User: What surface does this nanobody cover on its target, the putative enoyl-CoA hydratase echA8 from Bacillales?

Target: MFNYETIQVNDEKPVLRVNLNRPEKANAMNAQMNQELDDVITRVRQNHDYRVIVFTGNGRVFSAGADMKEMSGILKDNPTDTTWIREDQLQRHEFLHKFDTLDQITVAAINGPMRGAGMALAMVCDFRIMAEEADGGLPEIERGLFFSGGGTPRLVNLVGPLKAKELIMLGETFTAEEADKMGLVNKVVPREELEAATDELVGKLTAKSFAPLRISKKIVNAAVPAIDPLLYYDAELQEAVMTAGGTADQMAGFEKAKK

Starting binder: QWQLVESGGGLVQAGGSLRLSCTASGFIFSFFSMGWYRQTAGNEREWVAFITFGGKTDYADSVKGRFTISRDNAKNTVYLQMNSLKPEDTAVYYCAASFSRDSKFRDYVDYWGQGTPVTVSS

Modelled complex:
Amino acid sequence: MFNYETIQVNDEKPVLRVNLNRPEKANAMNAQMNQELDDVITRVRQNHDYRVIVFTGNGRVFSAGADMKEMSGILKDNPTDTTWIREDQLQRHEFLHKFDTLDQITVAAINGPMRGAGMALAMVCDFRIMAEEADGGLPEIERGLFFSGGGTPRLVNLVGPLKAKELIMLGETFTAEEADKMGLVNKVVPREELEAATDELVGKLTAKSFAPLRISKKIVNAAVPAIDPLLYYDAELQEAVMTAGGTADQMAGFEKAKK
Amino acid sequence: QWQLVESGGGLVQAGGSLRLSCTASGFIFSFFSMGWYRQTAGNEREWVAFITFGGKTDYADSVKGRFTISRDNAKNTVYLQMNSLKPEDTAVYYCAASFSRDSKFRDYVDYWGQGTPVTVSS
Repeated sequence: MFNYETIQVNDEKPVLRVNLNRPEKANAMNAQMNQELDDVITRVRQNHDYRVIVFTGNGRVFSAGADMKEMSGILKDNPTDTTWIREDQLQRHEFLHKFDTLDQITVAAINGPMRGAGMALAMVCDFRIMAEEADGGLPEIERGLFFSGGGTPRLVNLVGPLKAKELIMLGETFTAEEADKMGLVNKVVPREELEAATDELVGKLTAKSFAPLRISKKIVNAAVPAIDPLLYYDAELQEAVMTAGGTADQMAGFEKAKK
Repeated sequence: QWQLVESGGGLVQAGGSLRLSCTASGFIFSFFSMGWYRQTAGNEREWVAFITFGGKTDYADSVKGRFTISRDNAKNTVYLQMNSLKPEDTAVYYCAASFSRDSKFRDYVDYWGQGTPVTVSS
């Protein structure tokens, strides 16, 4: 039985529907949501009674990405021990890898805006249907950070390195129409048609024999260049970047306040 | 523990100017977008201006061209320069912080200030 605090799971075998469920916080991915997402895919990984998993957001937003309020609080409380940043980033890499290797077919129903880690979640799904009113973006660069945790190589594989540099280094938003044009999504529909379009795709998938379907996913993924394990070291680089400059000054102030 | 402290409010004649300031403490300022909201008696709080952690700005139509939001990350401070003030700009002005990355998320406020009253007389 799936009973979670930050995600809502509807068990409709052979379909599992996973809704990000912090709508009052724009479905920001805090530590608990990351843990719950990891738990749900771990529990279904060995169970072929589930064949398709659908991800979407409750409320107006798909996901705003990492919960920076939570991260700010941890930095305030731990101004000299920042190893948790590295561990958090490694966990994000491991989650995306586990997700990529699921036998289940994954579908993102992008109901609204997606940013950063939220966009990474959508990108790691096998299929993506996007509401016309939704948009996307990777604005980490504007925060003085970079897009880390495993999203970059996946973006490059989807849109090529030229477009990936544009999205990552300029940090600008793109529309659903632009997402469709660059090959990031399979289909764009009006928001009111999103559920029906998603159900239509899910029906086509569940109508197929599961073994050849999941084997086809595996073969397609194997034809894509392997993600170099050395990219996991972006975790150390993000720790260094996140704790530099003006952030380092604020952390020093928090350290002094603790004495 | 965290604080948002507004200042610079007061009484001003129509056509005049005010500059509001909001100083933040107790969180990593550069992680947050900042905004200004206002509330008149008996009405819901309405969005006025938004500035991302990267400095991109957006404004409500009613203030566009008259108000300018800016931020100084070194001083943990956000500003609202209000020019060409009208009596309908009379409200309590609230500073807000949000982890949100752009103005589309302006409704998702993490921290609110206590507010500073602004009165624009005819």

Advisor: It covers several helices and their neighbouring loops. Numbering sequentially along each chain, CDR1 lies against target Met68 to Leu75 and Met242 to Phe254, CDR2 meets target Glu142 and Arg143, and CDR3 reaches the target loops around Ala26, Arg60 and Arg115. All structures and binding effects here are computed, not measured. Each design is compared with the parent sequence, the best one so far.

User: Is proline in place of Phe32, with aspartate in place of Phe99, bad news for the binder?

Advisor: Yes, predicted binding is weaker. Position 32 trades target Lys69 and Ser72 for Arg143, and the binder shifts. Asp99 leaves target Lys25, Ala28 and Ala64 and sits near Asp67, where like charges may repel.

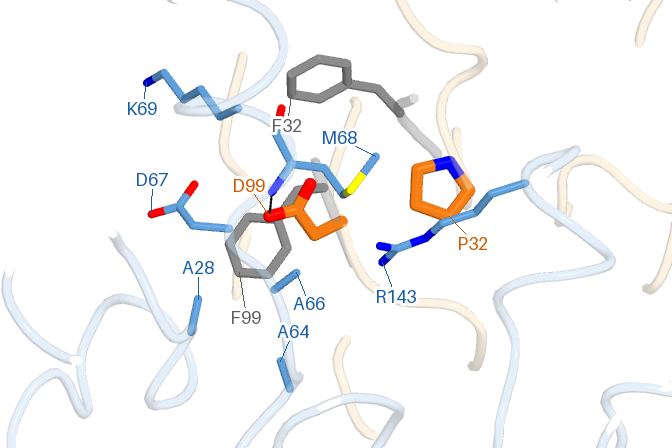
Pro32 and Asp99 near target Asp67, Lys69 and Arg143, with old side chains gray, new ones orange and target residues blue. Dashes in these pictures mark polar contacts in a single prediction; only those that persist from model to model count as bonds in the text.

User: With glutamine in place of both Phe27 and Tyr111, does the binder hold on any differently?

Advisor: Yes, its modelled hold loosens. Position 27 loses its backbone hydrogen bond to target Gln250, and position 111 no longer rests on target Lys69. Neither glutamine finds a lasting partner.

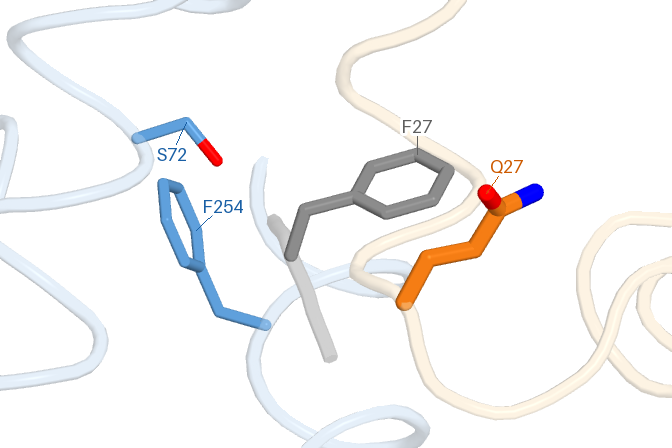
Glutamine in place of Phe27, near target Ser72 and Phe254.

User: Does tryptophan in place of Ser30, with methionine in place of Phe53, hurt binding?

Advisor: Yes, it is predicted to hurt badly, and no reliable bound structure emerges. Ser30 grazes target Arg143, Thr247 and Gln250, where tryptophan may not fit. The Phe53 ring against target Glu142 and Arg143 also goes.

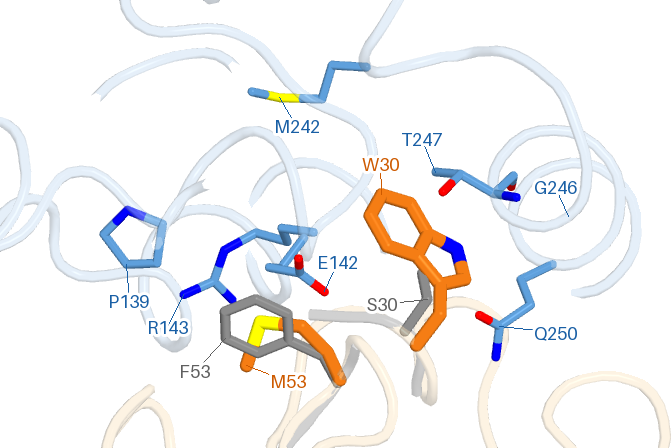
Trp30 and Met53 overlaid on the parent pose, near target Glu142, Arg143 and Thr247.

User: Would arginine in place of Gly26 and asparagine in place of Phe27 give a firmer hold?

Advisor: No, the expected hold is far weaker, with no dependable placement. In the parent sequence, Gly26 brushes target Lys76 and Phe254, while the Phe27 backbone bonds to target Gln250. The loop may need glycine's small size or flexibility.

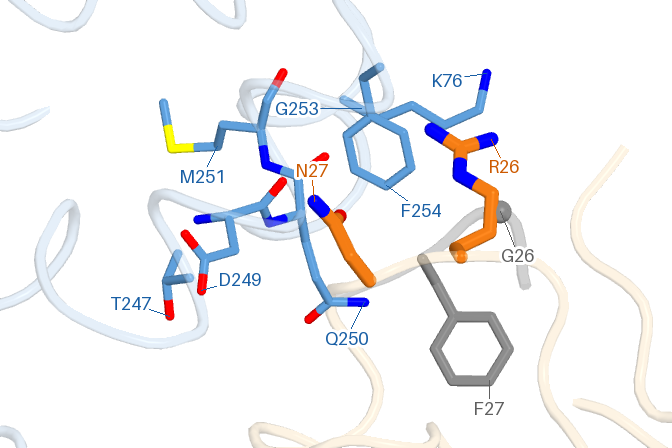
Arg26 and Asn27 overlaid on the parent pose, near target Lys76, Gln250 and Phe254.

User: Imagine glutamine in place of both Gly26 and Phe105. How would affinity compare?

Advisor: Predicted affinity is much lower, and the binder's position is uncertain. Phe105 lies against target Ala26, Val61, Ala64, Pro113 and Arg115, a largely nonpolar patch that probably suits glutamine poorly. Losing the glycine may also matter.

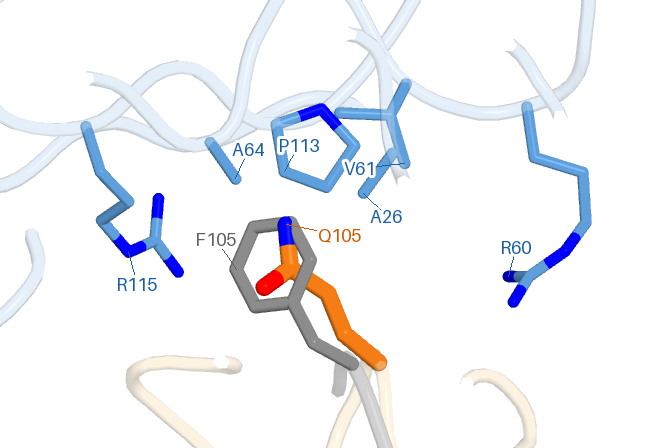
Gln105 overlaid on the parent pose, near target Val61, Ala64 and Pro113.

User: For leucine in place of Phe105 and phenylalanine in place of Tyr108, which way does binding move?

Advisor: Upward in the predictions, and both swaps join the parent sequence. Leu105 keeps only target Pro113. Phe108 gives up a hydrogen bond to target Arg60 but still covers it, along with Glu24, Lys25, Ala26 and Val61. Binder Gly54 gains a backbone hydrogen bond with target Glu142. Both side chains are hydrophobic, but their own contacts do not explain the gain.

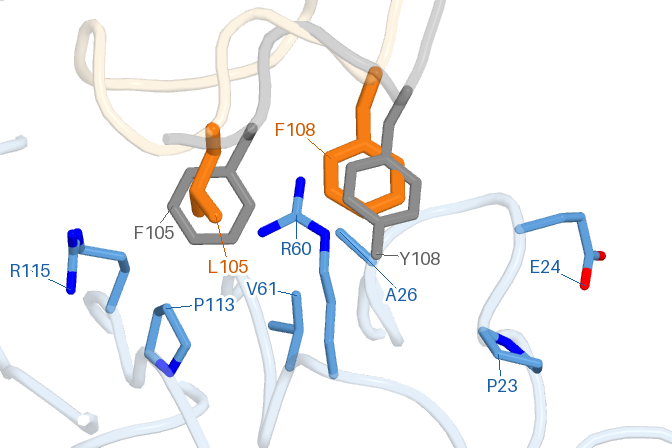
Leu105 and Phe108 near target Ala26, Arg60, Val61 and Pro113.

User: Is lysine in place of both Ser100 and Arg101 bad news?

Advisor: Yes, computed binding drops sharply, leaving no trustworthy complex. Ser100 skims target Arg143, and Arg101 lies against that residue and target Pro139. Another positive charge there may add repulsion.

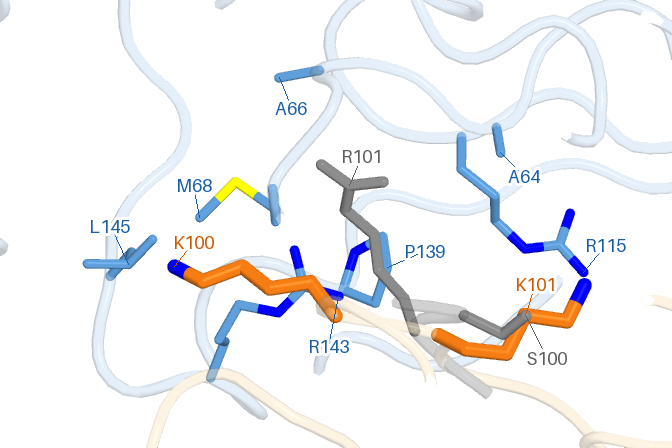
Lys100 and Lys101 overlaid on the parent pose, near target Arg115, Pro139 and Arg143.

User: With methionine in place of Phe31 and tyrosine in place of Arg101, is the hold any different?

Advisor: Not really; it is predicted to be about the same, so neither swap is kept. Met31 retains target Ser72 and Leu75 but loses Met68, Met71 and Met242. Tyr101 removes a like charge beside target Arg143 and hydrogen-bonds to the backbone of target Ala64. Loss and gain may cancel.

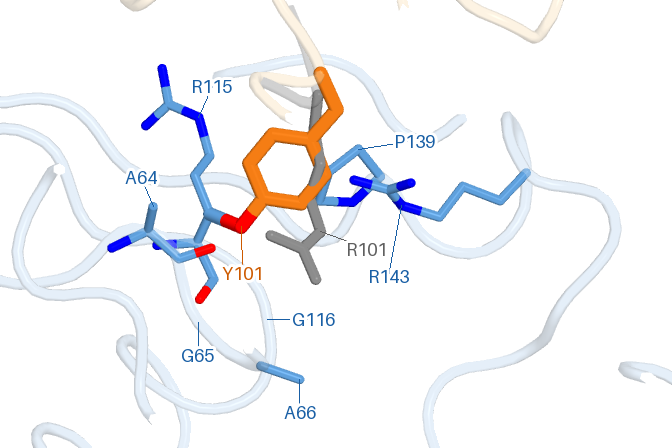
Tyrosine in place of Arg101, near target Ala64, Arg115 and Pro139.

User: Does glutamate in place of Phe32, with tryptophan in place of Leu105, hurt?

Advisor: Yes, modelled binding suffers greatly, and no clear arrangement appears. Glutamate removes the ring lying on target Lys69 and Ser72, while tryptophan may be too bulky beside target Pro113.

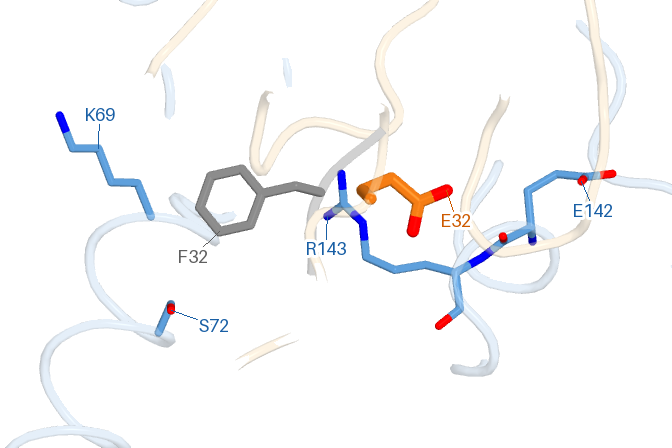
Glu32 overlaid on the parent pose, near target Lys69 and Ser72.

User: Would methionine in place of Gly26 and arginine in place of Phe99 make the binder grip more firmly?

Advisor: No, it is predicted to grip far less firmly, without a settled position. Phe99 touches target Lys25, Ala26, Ala28 and Ala64, and its backbone bonds to target Arg143, so arginine would have positive neighbours. Methionine may also crowd the loop near target Lys76.

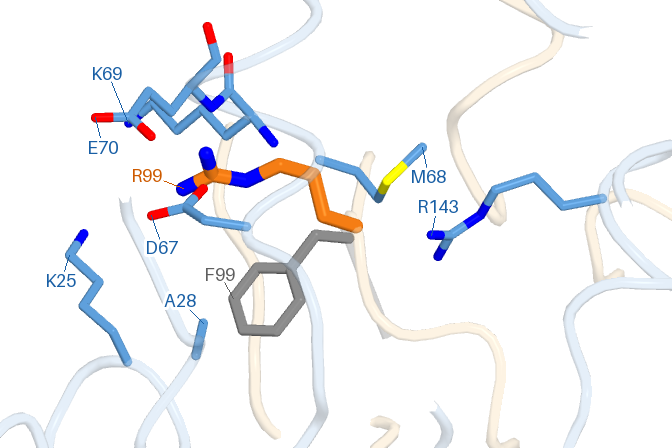
Arg99 overlaid on the parent pose, near target Lys25, Lys69 and Arg143.

User: Picture threonine in place of Phe29 and aspartate in place of Phe31. How does affinity compare?

Advisor: Expected affinity is far lower, with no convincing bound geometry. Phe29 bonds to target Gln250 through its backbone, whereas Phe31 nestles among target Met68, Met71, Leu75 and Met242. Burying a charge in that greasy pocket is probably costly.

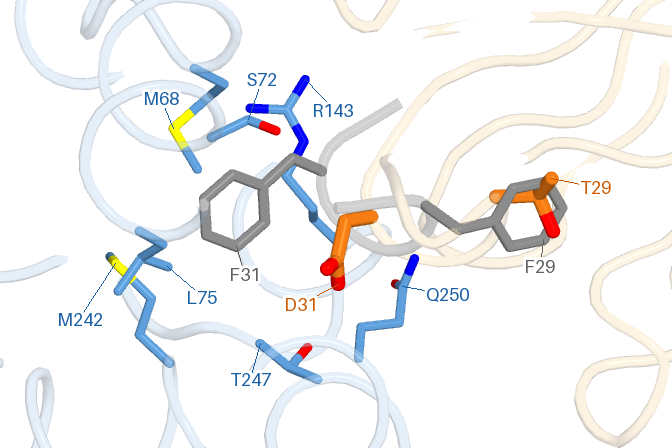
Thr29 and Asp31 overlaid on the parent pose, near target Met68, Leu75 and Gln250.

User: Which way does binding go with tyrosine in place of both Gly26 and Phe108?

Advisor: Steeply downward in the predictions, with the complex left unresolved. Tyr108 already fits against target Arg60 and Val61 in the starting binder, so suspicion falls on the bulky ring at 26, though that swap is not tested alone.

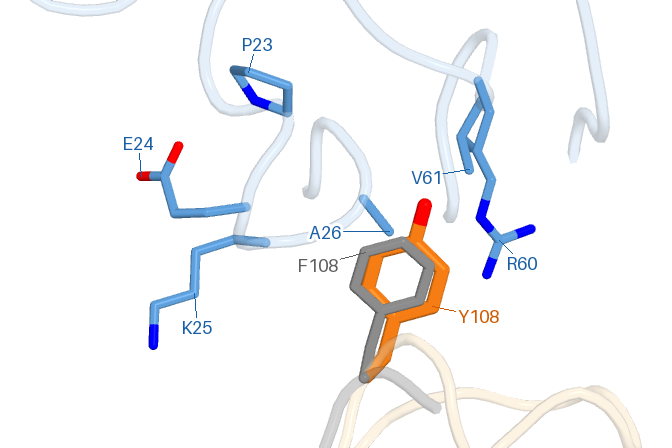
Tyr108 overlaid on the parent pose, near target Glu24, Arg60 and Val61.

User: Is leucine in place of Ile28, with histidine in place of Phe108, bad news?

Advisor: Yes, computed binding is much weaker, and the binder cannot be placed reliably. Ile28 fits against target Ser72, Leu75, Thr247 and Phe254, where leucine's different branching may sit poorly. Histidine also brings a more polar ring to target Ala26 and Val61.

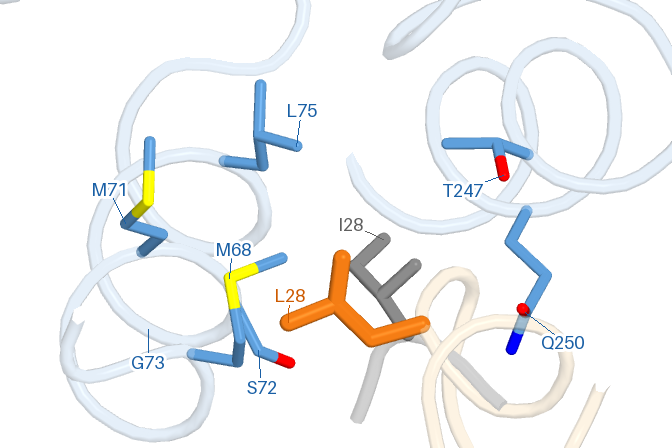
Leu28 overlaid on the parent pose, near target Ser72, Leu75 and Thr247.

User: With tyrosine in place of Lys56 and glycine in place of Phe99, does the hold change?

Advisor: Yes, the binder is predicted to hold on better, and both swaps enter the parent sequence. Tyr56 only grazes target Glu142, which Lys56 lay against. Gly99 sheds the ring's contacts but keeps the backbone bond to target Arg143, and binder Leu105 gains target Ala64. Glycine may let CDR3 settle differently, but either swap could be responsible.

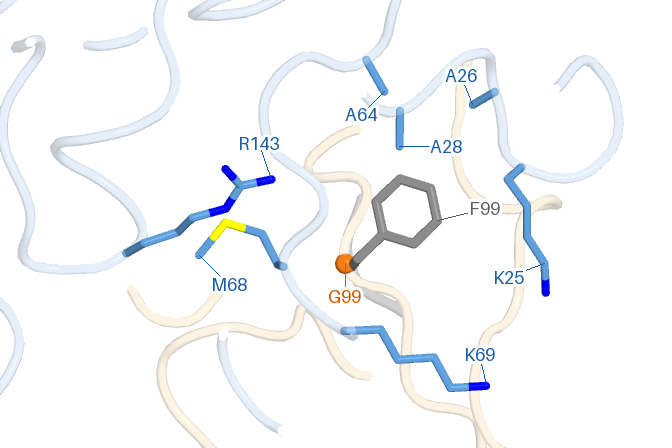
Glycine in place of Phe99, near target Lys25, Ala64 and Arg143.

User: Does tyrosine in place of Ile28, with glutamate in place of Phe29, hurt binding?

Advisor: Yes, the predicted loss is large, with no credible bound structure. Tyrosine may overfill the space by target Leu75 and Thr247, and either swap could disturb the backbone bonds to target Ser72 and Gln250.

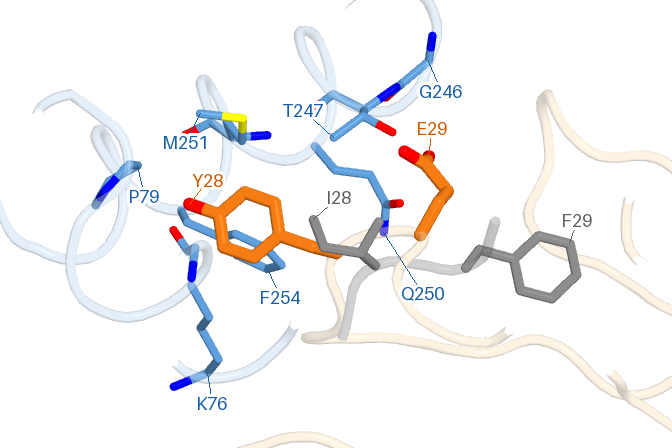
Tyr28 and Glu29 overlaid on the parent pose, near target Leu75, Thr247 and Gln250.

User: Would glycine in place of Ser30 and histidine in place of Tyr111 make the hold firmer?

Advisor: No, the modelled hold is less firm. Gly30 loses serine's hydrogen bond to target Thr247, and His111 does not maintain the contact with target Lys69. Binder Trp2 picks up that lysine, apparently without making up the difference.

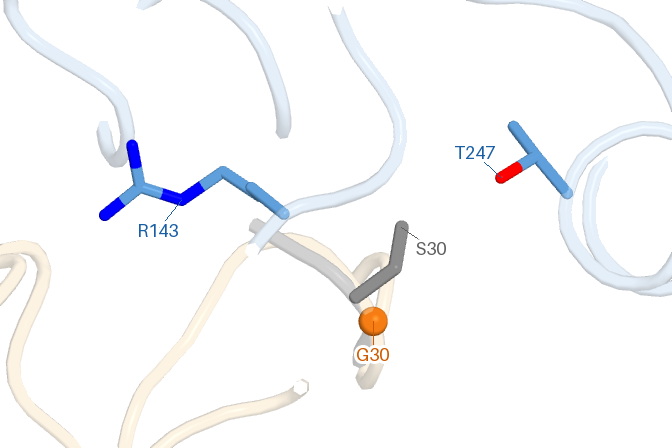
Glycine in place of Ser30, near target Arg143 and Thr247.

User: Imagine asparagine in place of Phe27 and leucine in place of Ile28. How would affinity compare?

Advisor: Predicted affinity is far lower. Asn27 loses the backbone bond to target Gln250, and Leu28 keeps no stable contact with target Ser72, Leu75 or Thr247. Binder Phe29 and Ser30 lose their hydrogen bonds too, suggesting that this stretch of CDR1 works as a unit.

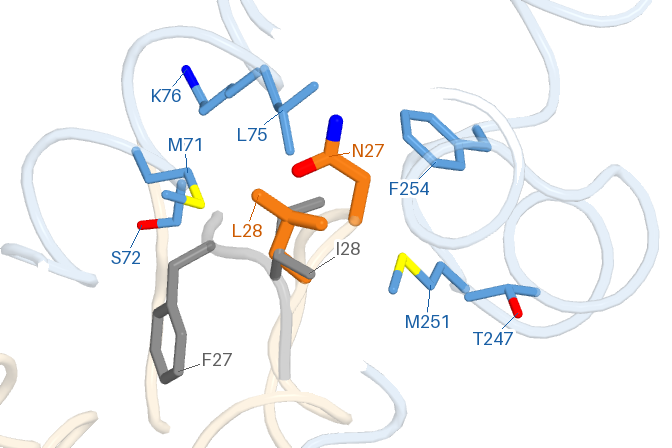
Asn27 and Leu28 near target Ser72, Leu75, Thr247 and Phe254.

User: Which design comes out best overall?

Advisor: The one carrying Tyr56, Gly99, Leu105 and Phe108. It is predicted to bind far better than the starting binder, and its interface is modelled with confidence.

Its sequence: QWQLVESGGGLVQAGGSLRLSCTASGFIFSFFSMGWYRQTAGNEREWVAFITFGGYTDYADSVKGRFTISRDNAKNTVYLQMNSLKPEDTAVYYCAASGSRDSKLRDFVDYWGQGTPVTVSS

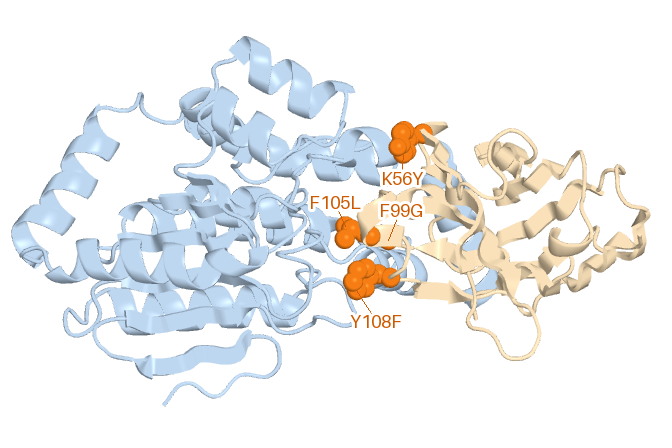
The whole final complex, with the target pale blue, the binder pale orange and side chains that differ from the start as orange spheres.

User: So what does this target want from a binder?

Advisor: Since the swaps come in pairs, preferences at single positions are inferences. In CDR1, the predictions favor Ile28 against target Leu75, a small hydrogen-bonding Ser30 by target Thr247, a hydrophobic residue at 31 among the target's methionines, and Phe32 on target Lys69, which binder Tyr111 also covers. Phe27 and Phe29 bond to target Gln250 through their backbones, so loop shape probably matters. CDR2 adds hydrogen bonds from Thr52 and Gly54 to target Glu142, and lays Phe53 against target Arg143.

In CDR3, they favor a moderately sized hydrophobic residue at 105 and phenylalanine at 108, alongside salt bridges from Asp102 to target Arg115 and from Lys104 to target Asp135. Position 99 keeps its backbone bond without needing a ring. They argue against replacing Gly26, reshaping Ile28, putting charges at 29, 31, 32 or 99, and adding positive charge beside target Arg143.